# Design review: an antibody Fv against a bacterial HTH-like domain

The target was a bacterial HTH-like domain-containing protein, possibly represented here by a single domain. Its binding site combined helical surfaces with adjoining loops and the C-terminal tail.

Target sequence: MTINELGTALGNLYHNAQEGEAVAMIHLFGIKYAKEIKEGRYNKKEIAKAAKMPESYGTEISKGVKLAQYVTVKEKIR

Starting Fv: VH: QVQLVQSGAEVKKPGASVKVSCKASGYTFTDYLMHWVRQAPGQRPEWMGWIYPYDGDTKYSQKFQDRVNLTRDTSASTVFMELINLRFEDTAIYYCIRSGSDGPWGQGTLVTVSS VL: EIVLTQSPLSLPVTLGQPASISCRSSQDLDPLMRQLLRNWFQQRPGQSPRRLIYKISERASGVPDRFSGSGSGTDFTLRISRVEAEDIGVYYCMQLVFLQYTFGQGTRLEIK

Structure prediction before any mutation:
């Protein structure tokens, strides 16, 4: 996946989140796309910028990527 | 409580322009995209674009990109939608919508284009 | 271009009977995005559109439990278990993809 494709996926999750869930959606993104992020060796701050969010949220992406070794995203959210 | 309050109804002639305001309150204005959607009589709602108030970045629907301009005033927590070269088919109710699956809609602004 | 196609476009029903409206997206999405990005709106006569269902199946605040949503693949469905007179209006499906809204054509619900 390109950085623009990753940014679009993150932006869809973040900007469409309901109140109080926006940061959780960043973590969900990091878990779901951990492999693509690592393989592309992308700067997480640049992914956040492409997603139309503050670059400081690159830290929250990194937290999701780290969680991916312990958890997976549900295929269907109920 | 989150609120989006839009400016009042407008009557315009073809070829004119209109600028609709949307004042936000009850949340951090720069954290969310603001979308604009319009609904012409008897038609489905139609997306026009969004603005990111943090930096003023915008994206427009291909249909409107040559005629719509979105701006903001962060000190007033207000977004503006300007539509130029008005046509009769631009008669519609125009809505601002905060991003988020539970994001509120403004009350709507009727713009009527008539000779 | 993403298109949402609703069926039926006109839906006359008898009070107290069930109603079902379907929506088909021209774009395939991964299961998580499908679940998160698909909505239903109600527009009563003379009113602005009102969100009924988000995340395919979650009811918005104040929406009666006779409204339900489901979906699979490119298709998602709104159901009303027992139609009441206040349910008259137009129903729109909606999908958010690429940070932009796409609406279906609308389904006009009327009482026979």
């Amino acid at each position: 996946m390109t950085i623009n494709e990753l940014g679009t996926a993150l932006g869809n999750l973040y900007h469409n989140a309901q109140e109080g869930e926006a940061v959780a959606m960043i973590h969900l993104f990091g878990i779901k796309y951990a492999k693509e992020i690592k393989e592309g060796r992308y700067n997480k701050k640049e992914i956040a910028k492409a997603a139309k969010m503050p670059e400081s949220y690159g830290t929250e992406i990194s937290k999701g990527v780290k969680l991916a070794q312990y958890v997976t995203v549900k295929e269907k959210i109920r | 409580q989150v609120q989006l309050v839009q400016s009042g109804a407008e009557v315009k002639k073809p070829g004119a322009s209109v600028k609709v305001s949307c004042k936000a309150s009850g949340y951090t204005f720069t954290d969310y995209l603001m979308h604009w959607v319009r609904q012409a009589p008897g038609q489905r709602p139609e997306w026009m674009g969004w603005i990111y108030p943090y930096d003023g970045d915008t994206k427009y629907s291909q249909k409107f990109q040559d005629r719509v301009n979105l701006t903001r005033d962060t000190s007033a927590s207000t977004v503006f939608m300007e539509l130029i070269n008005l046509r009769f088919e631009d008669t519609a109710i125009y809505y601002c919508i905060r991003s988020g699956s539970d994001g509120p809609w403004g009350q709507g602004t009727l713009v009527t284009v008539s000779s | 271009e993403i298109v949402l196609t609703q069926s039926p476009l006109s839906l006359p029903v008898t009070l107290g009977q069930p109603a079902s409206i379907s929506c088909r997206s021209s774009q395939d999405l991964d299961p998580l995005m499908r679940q998160l990005l698909r909505n239903w709106f109600q527009q009563r006569p003379g009113q602005s559109p009102r969100r009924l269902i988000y995340k395919i199946s979650e009811r918005a605040s104040g929406v009666p439990d006779r409204f339900s949503g489901s979906g699979s693949g490119t298709d998602f469905t709104l159901r009303i278990s027992r139609v009441e007179a206040e349910d008259i209006g137009v129903y729109y499906c909606m999908q958010l993809v690429f940070l932009q809204y796409t609406f279906g054509q609308g389904t006009r619900l009327e009482i026979k």

All structures and outcomes were computed, so statements about binding describe predicted interface quality, untested by experiment. HC and LC mark the binder's heavy and light chains, each numbered sequentially.

Initially, the HC CDR3 backbone hydrogen-bonded to the target backbone from His15 to Ala17, and HC CDR2 met target Lys52 and Met53. The LC lay against target Asn12 and Asn16 and reached the tail. Each mutant was compared with the parent sequence, meaning the best design at that point.

## The target helix around Asn12, His15 and Asn16

HC Ser99His/Ser101Glu made the modelled interface deteriorate sharply. HC Ser99 had rested against target His15, while HC Ser101 had hydrogen-bonded to the backbone of target Asn16, Ala17 and Gln18. The mutant could not be placed reliably on the target. Larger side chains may have crowded this close approach, but neither change was tested alone.

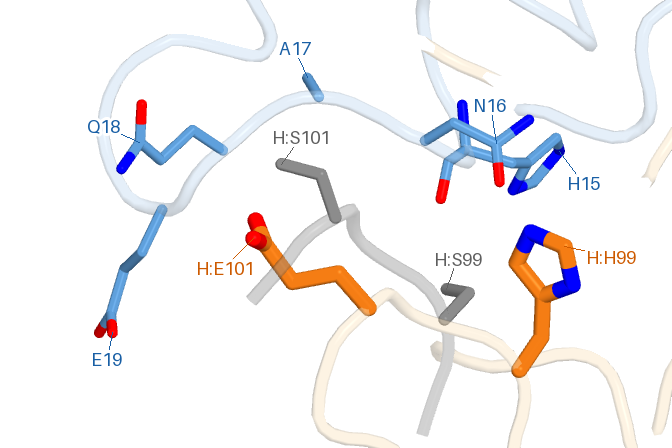
HC Ser99His/Ser101Glu beside target His15 to Glu19, with old side chains in gray, new ones in orange and target residues in blue. Each close-up shows one of several predicted models, with close polar atoms joined by dashes; the text goes by what most predictions agree on, which may be fewer bonds.

LC Leu37Tyr left predicted binding about level, and the parent sequence stayed. Tyrosine preserved leucine's packing against target Asn12 and Asn16 and added hydrogen bonds to the backbone of target Asn12 and Leu13. LC Met33 lost contact with target Leu13, possibly offsetting the gain.

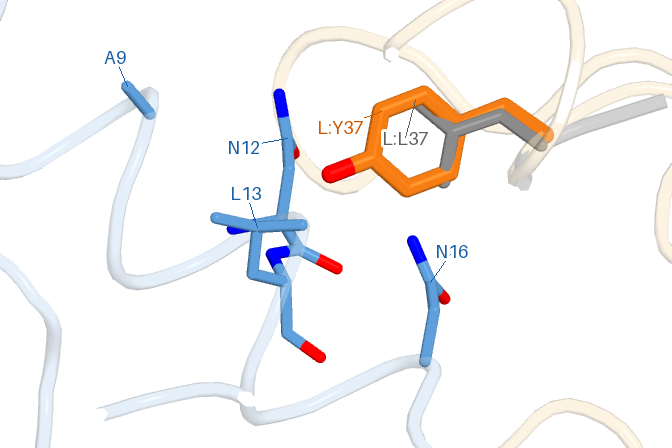
LC Leu37Tyr with target Ala9, Asn12, Leu13 and Asn16.

HC Leu33Glu/LC Leu96Asp was expected to be a much weaker binder. The leucines had lain against target His15 and Asn16, respectively, and no trustworthy binding geometry emerged for the mutant. Burying carboxylates without compensating partners is costly, which could explain the result for the pair.

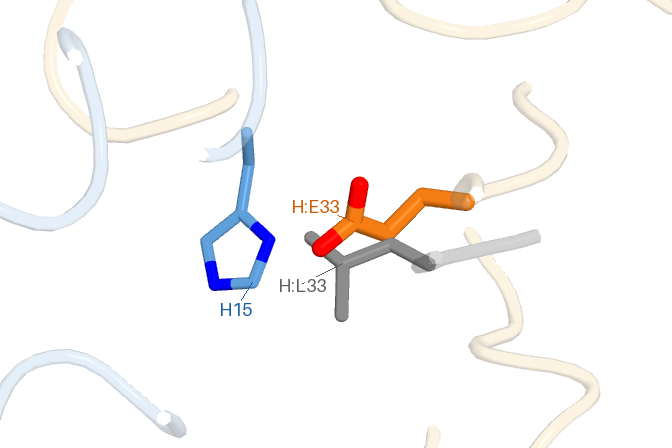
HC Leu33Glu beside target His15.

With LC Leu96Thr/Phe98Gly, the modelled interface improved, and both changes were kept. LC Thr96 hydrogen-bonded to target Asn16, where leucine had only packed. LC Gly98 gave up the ring's contact with target Thr8 but retained the backbone hydrogen bond to target Asn12. Elsewhere, HC Tyr54 gained contact with target Pro54, and LC Met33 with target Asn12. A small, neutral hydroxyl side chain plausibly suited the asparagine amide, although removing the ring may also have helped.

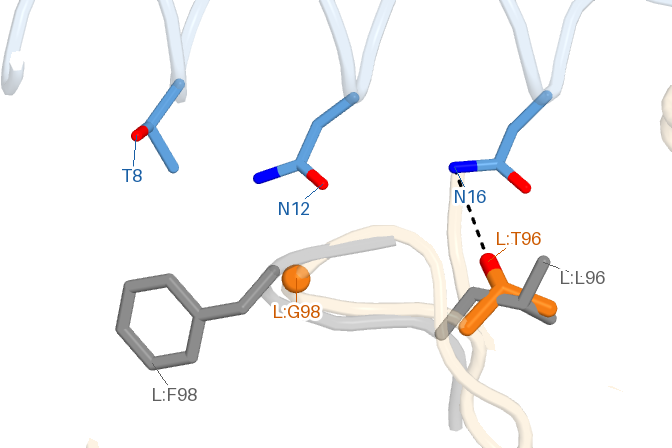
LC Leu96Thr/Phe98Gly with target Thr8, Asn12 and Asn16.

## The target loops at Gln18 and Lys52

HC Tyr52Val/LC Tyr54Asp made little difference to predicted binding and was not adopted. HC Tyr52 had packed against target Lys52 and Met53, whereas valine only grazed the lysine. LC Asp54 lost the tyrosine's hydrogen bond and packing with target Gln18. The contacts did not explain why these losses were tolerated.

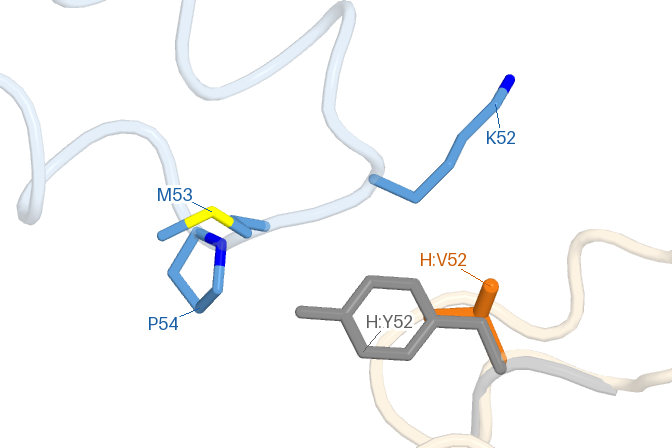
HC Tyr52Val facing target Lys52, Met53 and Pro54.

The modelled interface held roughly steady with HC Ser101Phe/LC Glu58Asp, so the parent sequence remained. HC Phe101 kept its backbone hydrogen bond to target Ala17 and its packing against Gln18, but lost the serine's bonds to target Asn16 and Gln18. The LC change removed only a marginal contact with target Arg78. Bulk alone therefore seemed acceptable at HC position 101.

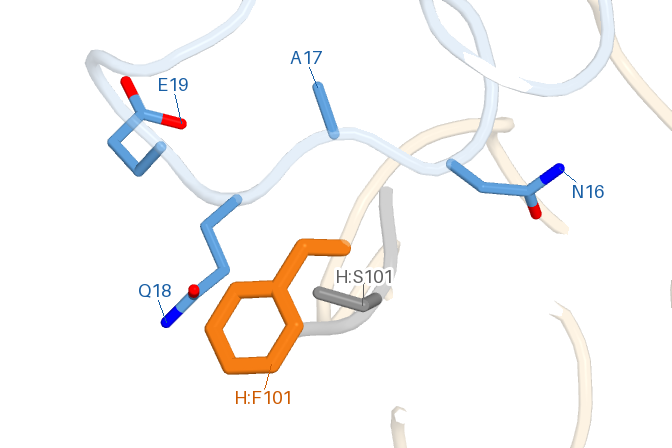
HC Ser101Phe alongside target Asn16 to Glu19.

HC Tyr52Phe/LC Leu36Ile was expected to be a stronger binder and became the parent sequence. Phenylalanine covered target Lys52 and Met53 as tyrosine had, suggesting that the hydroxyl was dispensable. LC position 36 only skimmed the target before and after. New hydrogen bonds joined HC Asp31 to target Tyr57 and HC Ser99 to target His15, so the benefit may have been indirect.

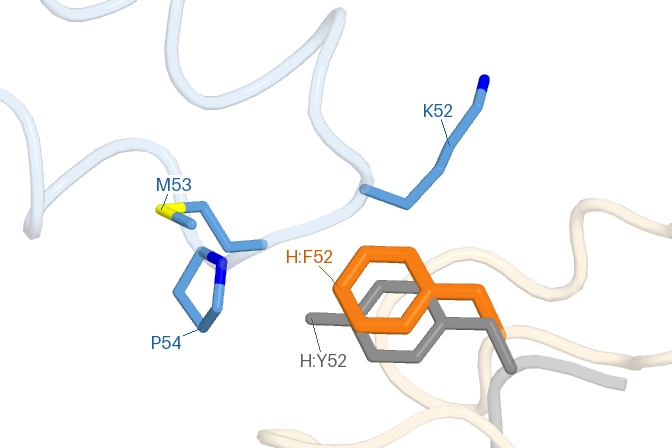
HC Tyr52Phe with target Lys52, Met53 and Pro54.

## The target's tail and its His15 to Glu19 stretch

LC Pro31Glu/Leu99Asn improved the modelled interface and was carried forward. LC Glu31 packed against target Glu75 and Lys76, which proline had hardly reached. LC Asn99 kept leucine's contact with target His15 but not with Gly11. LC Gln35 also gained contacts with the tail, and LC Asp30 formed a salt bridge with target Lys32. Replacing proline may have freed LC CDR1 to fit better, though its contribution was not isolated.

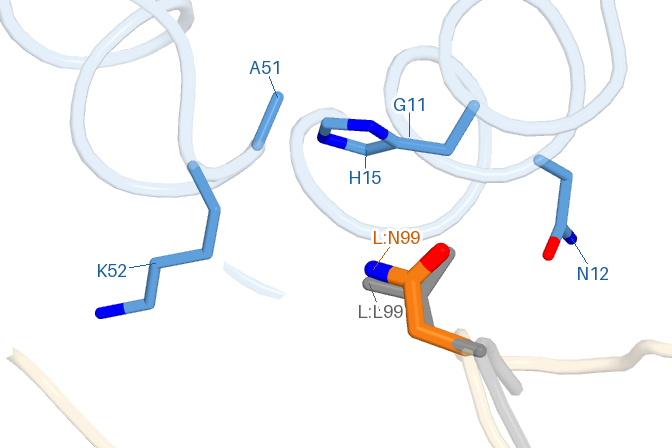
LC Leu99Asn among target Gly11, Asn12, His15 and Lys52.

HC Asp102Asn/LC Ile56Leu gave a stronger predicted binder, and both changes were retained. HC Asp102 had contacted target Gln18 and Glu19 and hydrogen-bonded to the latter's backbone, but this brought negative charges together. Asparagine merely brushed target Gln18, and LC position 56 made no lasting target contact in either form. Relief of repulsion plausibly outweighed the lost contacts, although the LC change may have contributed.

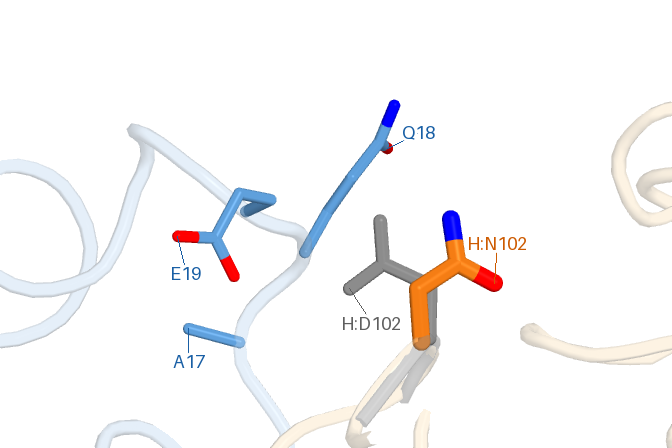
HC Asp102Asn near target Ala17, Gln18 and Glu19.

Under HC Arg98Asn/LC Leu32Lys, the modelled interface deteriorated severely. HC Arg98's salt bridge to target Glu19 disappeared, as did hydrogen bonds from HC Gly100 and Ser101 to the target backbone. LC Lys32 still packed against target Lys32 and Ile77, but placed its positive charge beside the target lysine's. The lost anchor, the new repulsion or both could have been responsible.

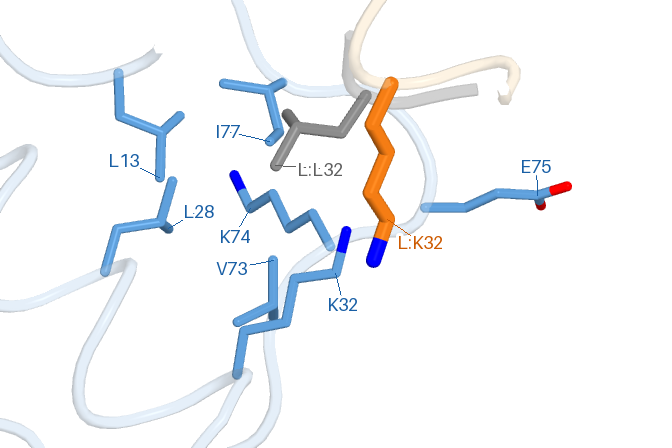
LC Leu32Lys with target Leu13, Leu28, Lys32 and Ile77.

A far weaker binder was predicted for HC Phe52Trp/LC Leu32Pro. Tryptophan kept the contacts with target Lys52 and Met53 and reached Pro54, which HC Tyr54 stopped touching. LC Pro32 stayed against target Lys32 but exchanged Ile77 for Leu28. Hydrogen bonds from HC Ser99 to target His15 and from LC Gln35 to the target Glu75 backbone were lost. The larger ring or proline's constrained backbone may have disturbed the fit.

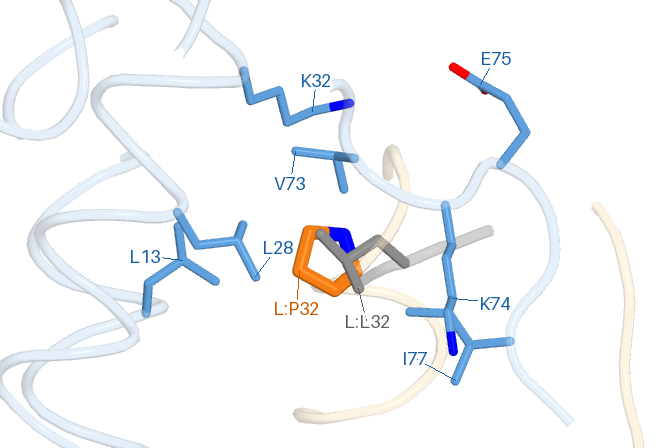
LC Leu32Pro with target Leu13, Leu28, Lys32 and Ile77.

## The CDR1 and CDR3 loops of both chains

LC Arg38Leu alone improved the modelled interface and entered the parent sequence. Neither residue touched the target consistently, so the effect probably came through the shape of LC CDR1. HC Tyr32 gained packing against target Tyr14, and LC Glu31 gained a hydrogen bond to the target Ile77 backbone. HC Ser101 switched a hydrogen bond from the backbone of target Gln18 to that of Asn16, while LC Leu32 left target Lys32 and Ile77.

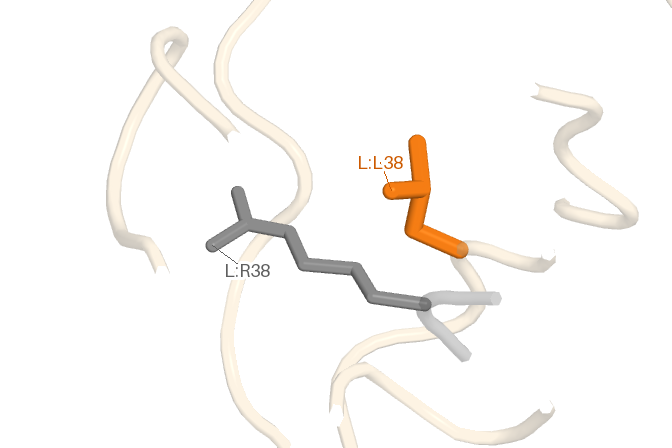
LC Arg38Leu, with no target residue near enough to be drawn.

HC Asp31Gln/Asn102His was expected to be a weaker binder and was set aside. HC Gln31 preserved the hydrogen bonds to target Tyr14 and Tyr57, and HC His102 packed against target Gln18 and Glu19, where asparagine had made little contact. However, HC Tyr32 lost target Tyr14, HC Ser99 lost its packing against target His15, and HC Ser101 changed hydrogen-bond partners. The added contact may have come at the expense of its neighbours.

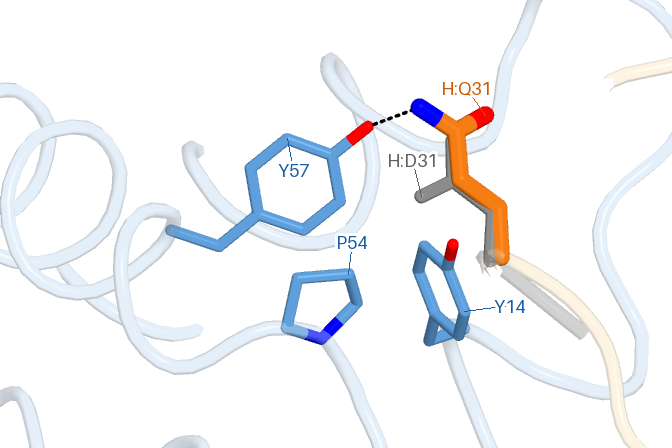
HC Asp31Gln with target Tyr14, Pro54 and Tyr57.

The modelled interface deteriorated with HC Tyr54Gln/LC Glu31Asp. Glutamine maintained the contact with target Pro54. LC Asp31 lay against target Leu13, whereas glutamate had held target Lys76 and Ile77. LC Arg34 also lost contact with target Lys74, and HC Asp31 its hydrogen bond to target Tyr57. Aspartate may have been too short to hold the tail, though the missing HC ring could also have mattered.

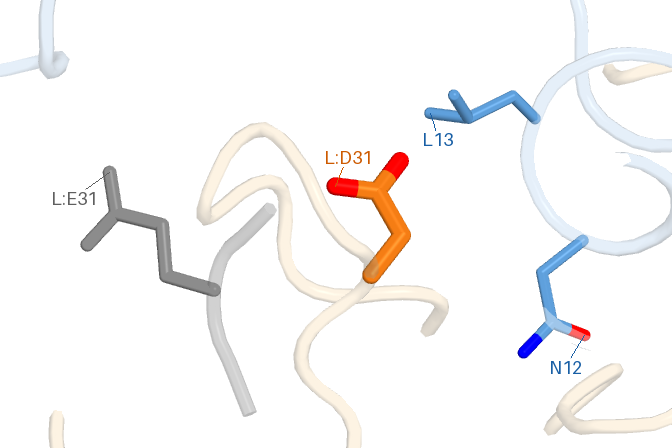
LC Glu31Asp near target Asn12 and Leu13, with the old binder laid onto the new pose.

LC Gly98Ser was expected to bind about as well as the parent sequence and was not kept. Both residues hydrogen-bonded to target Asn12 through their backbone, which probably explained the tolerance. Minor gains and losses occurred elsewhere.

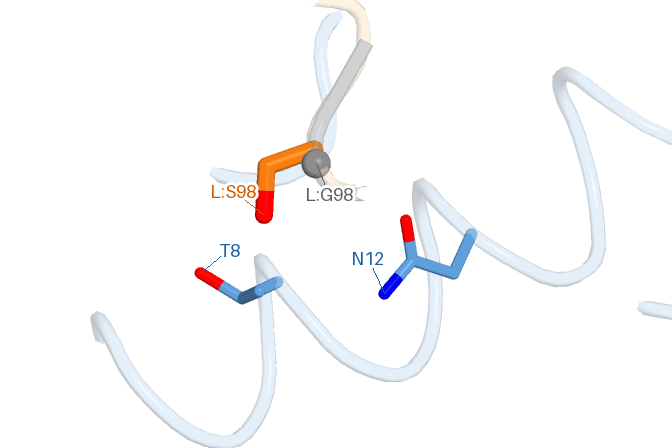
LC Gly98Ser beside target Thr8 and Asn12.

## The interface as a whole

The best design combined HC Tyr52Phe/Asp102Asn with LC Pro31Glu/Leu36Ile/Arg38Leu/Ile56Leu/Leu96Thr/Phe98Gly/Leu99Asn. Its interface was predicted with confidence, and it was expected to be a much stronger binder than the starting Fv.

Final Fv: VH: QVQLVQSGAEVKKPGASVKVSCKASGYTFTDYLMHWVRQAPGQRPEWMGWIFPYDGDTKYSQKFQDRVNLTRDTSASTVFMELINLRFEDTAIYYCIRSGSNGPWGQGTLVTVSS VL: EIVLTQSPLSLPVTLGQPASISCRSSQDLDELMRQILLNWFQQRPGQSPRRLIYKLSERASGVPDRFSGSGSGTDFTLRISRVEAEDIGVYYCMQTVGNQYTFGQGTRLEIK

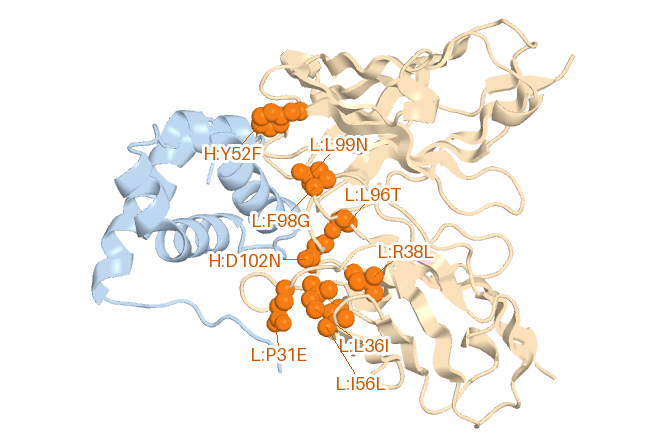
The final complex, with the target in pale blue, the binder in pale orange and side chains that differ from the start as orange spheres.

At the centre, the predictions favored HC CDR3 lying along the target backbone from His15 to Ala17, with small HC Ser99 and Gly100. Near target Glu19, they favored positive HC Arg98 and neutral HC Asn102. Along the helix, the preferred design set hydrophobic HC Leu33 against target His15, polar LC Thr96 against target Asn16, and the backbone of a small LC residue 98 against target Asn12.

At the edges, the favored arrangement met target Lys52 with aromatic HC Trp50 and Phe52 and acidic HC Asp57, although a mutant with valine at HC position 52 was tolerated. LC Glu31 and Arg34 held the tail, while hydrophobic LC Leu32 and Met33 covered target Leu13. Leucine was preferred to arginine at LC position 38 despite making no steady target contact.

The predictions disfavored like charges near target Glu19 or Lys32, acids at HC 33 and LC 96, histidine at HC 99 with glutamate at HC 101, and tryptophan at HC 52 with proline at LC 32. These warnings all came from paired changes, so they applied most firmly to the combinations tested.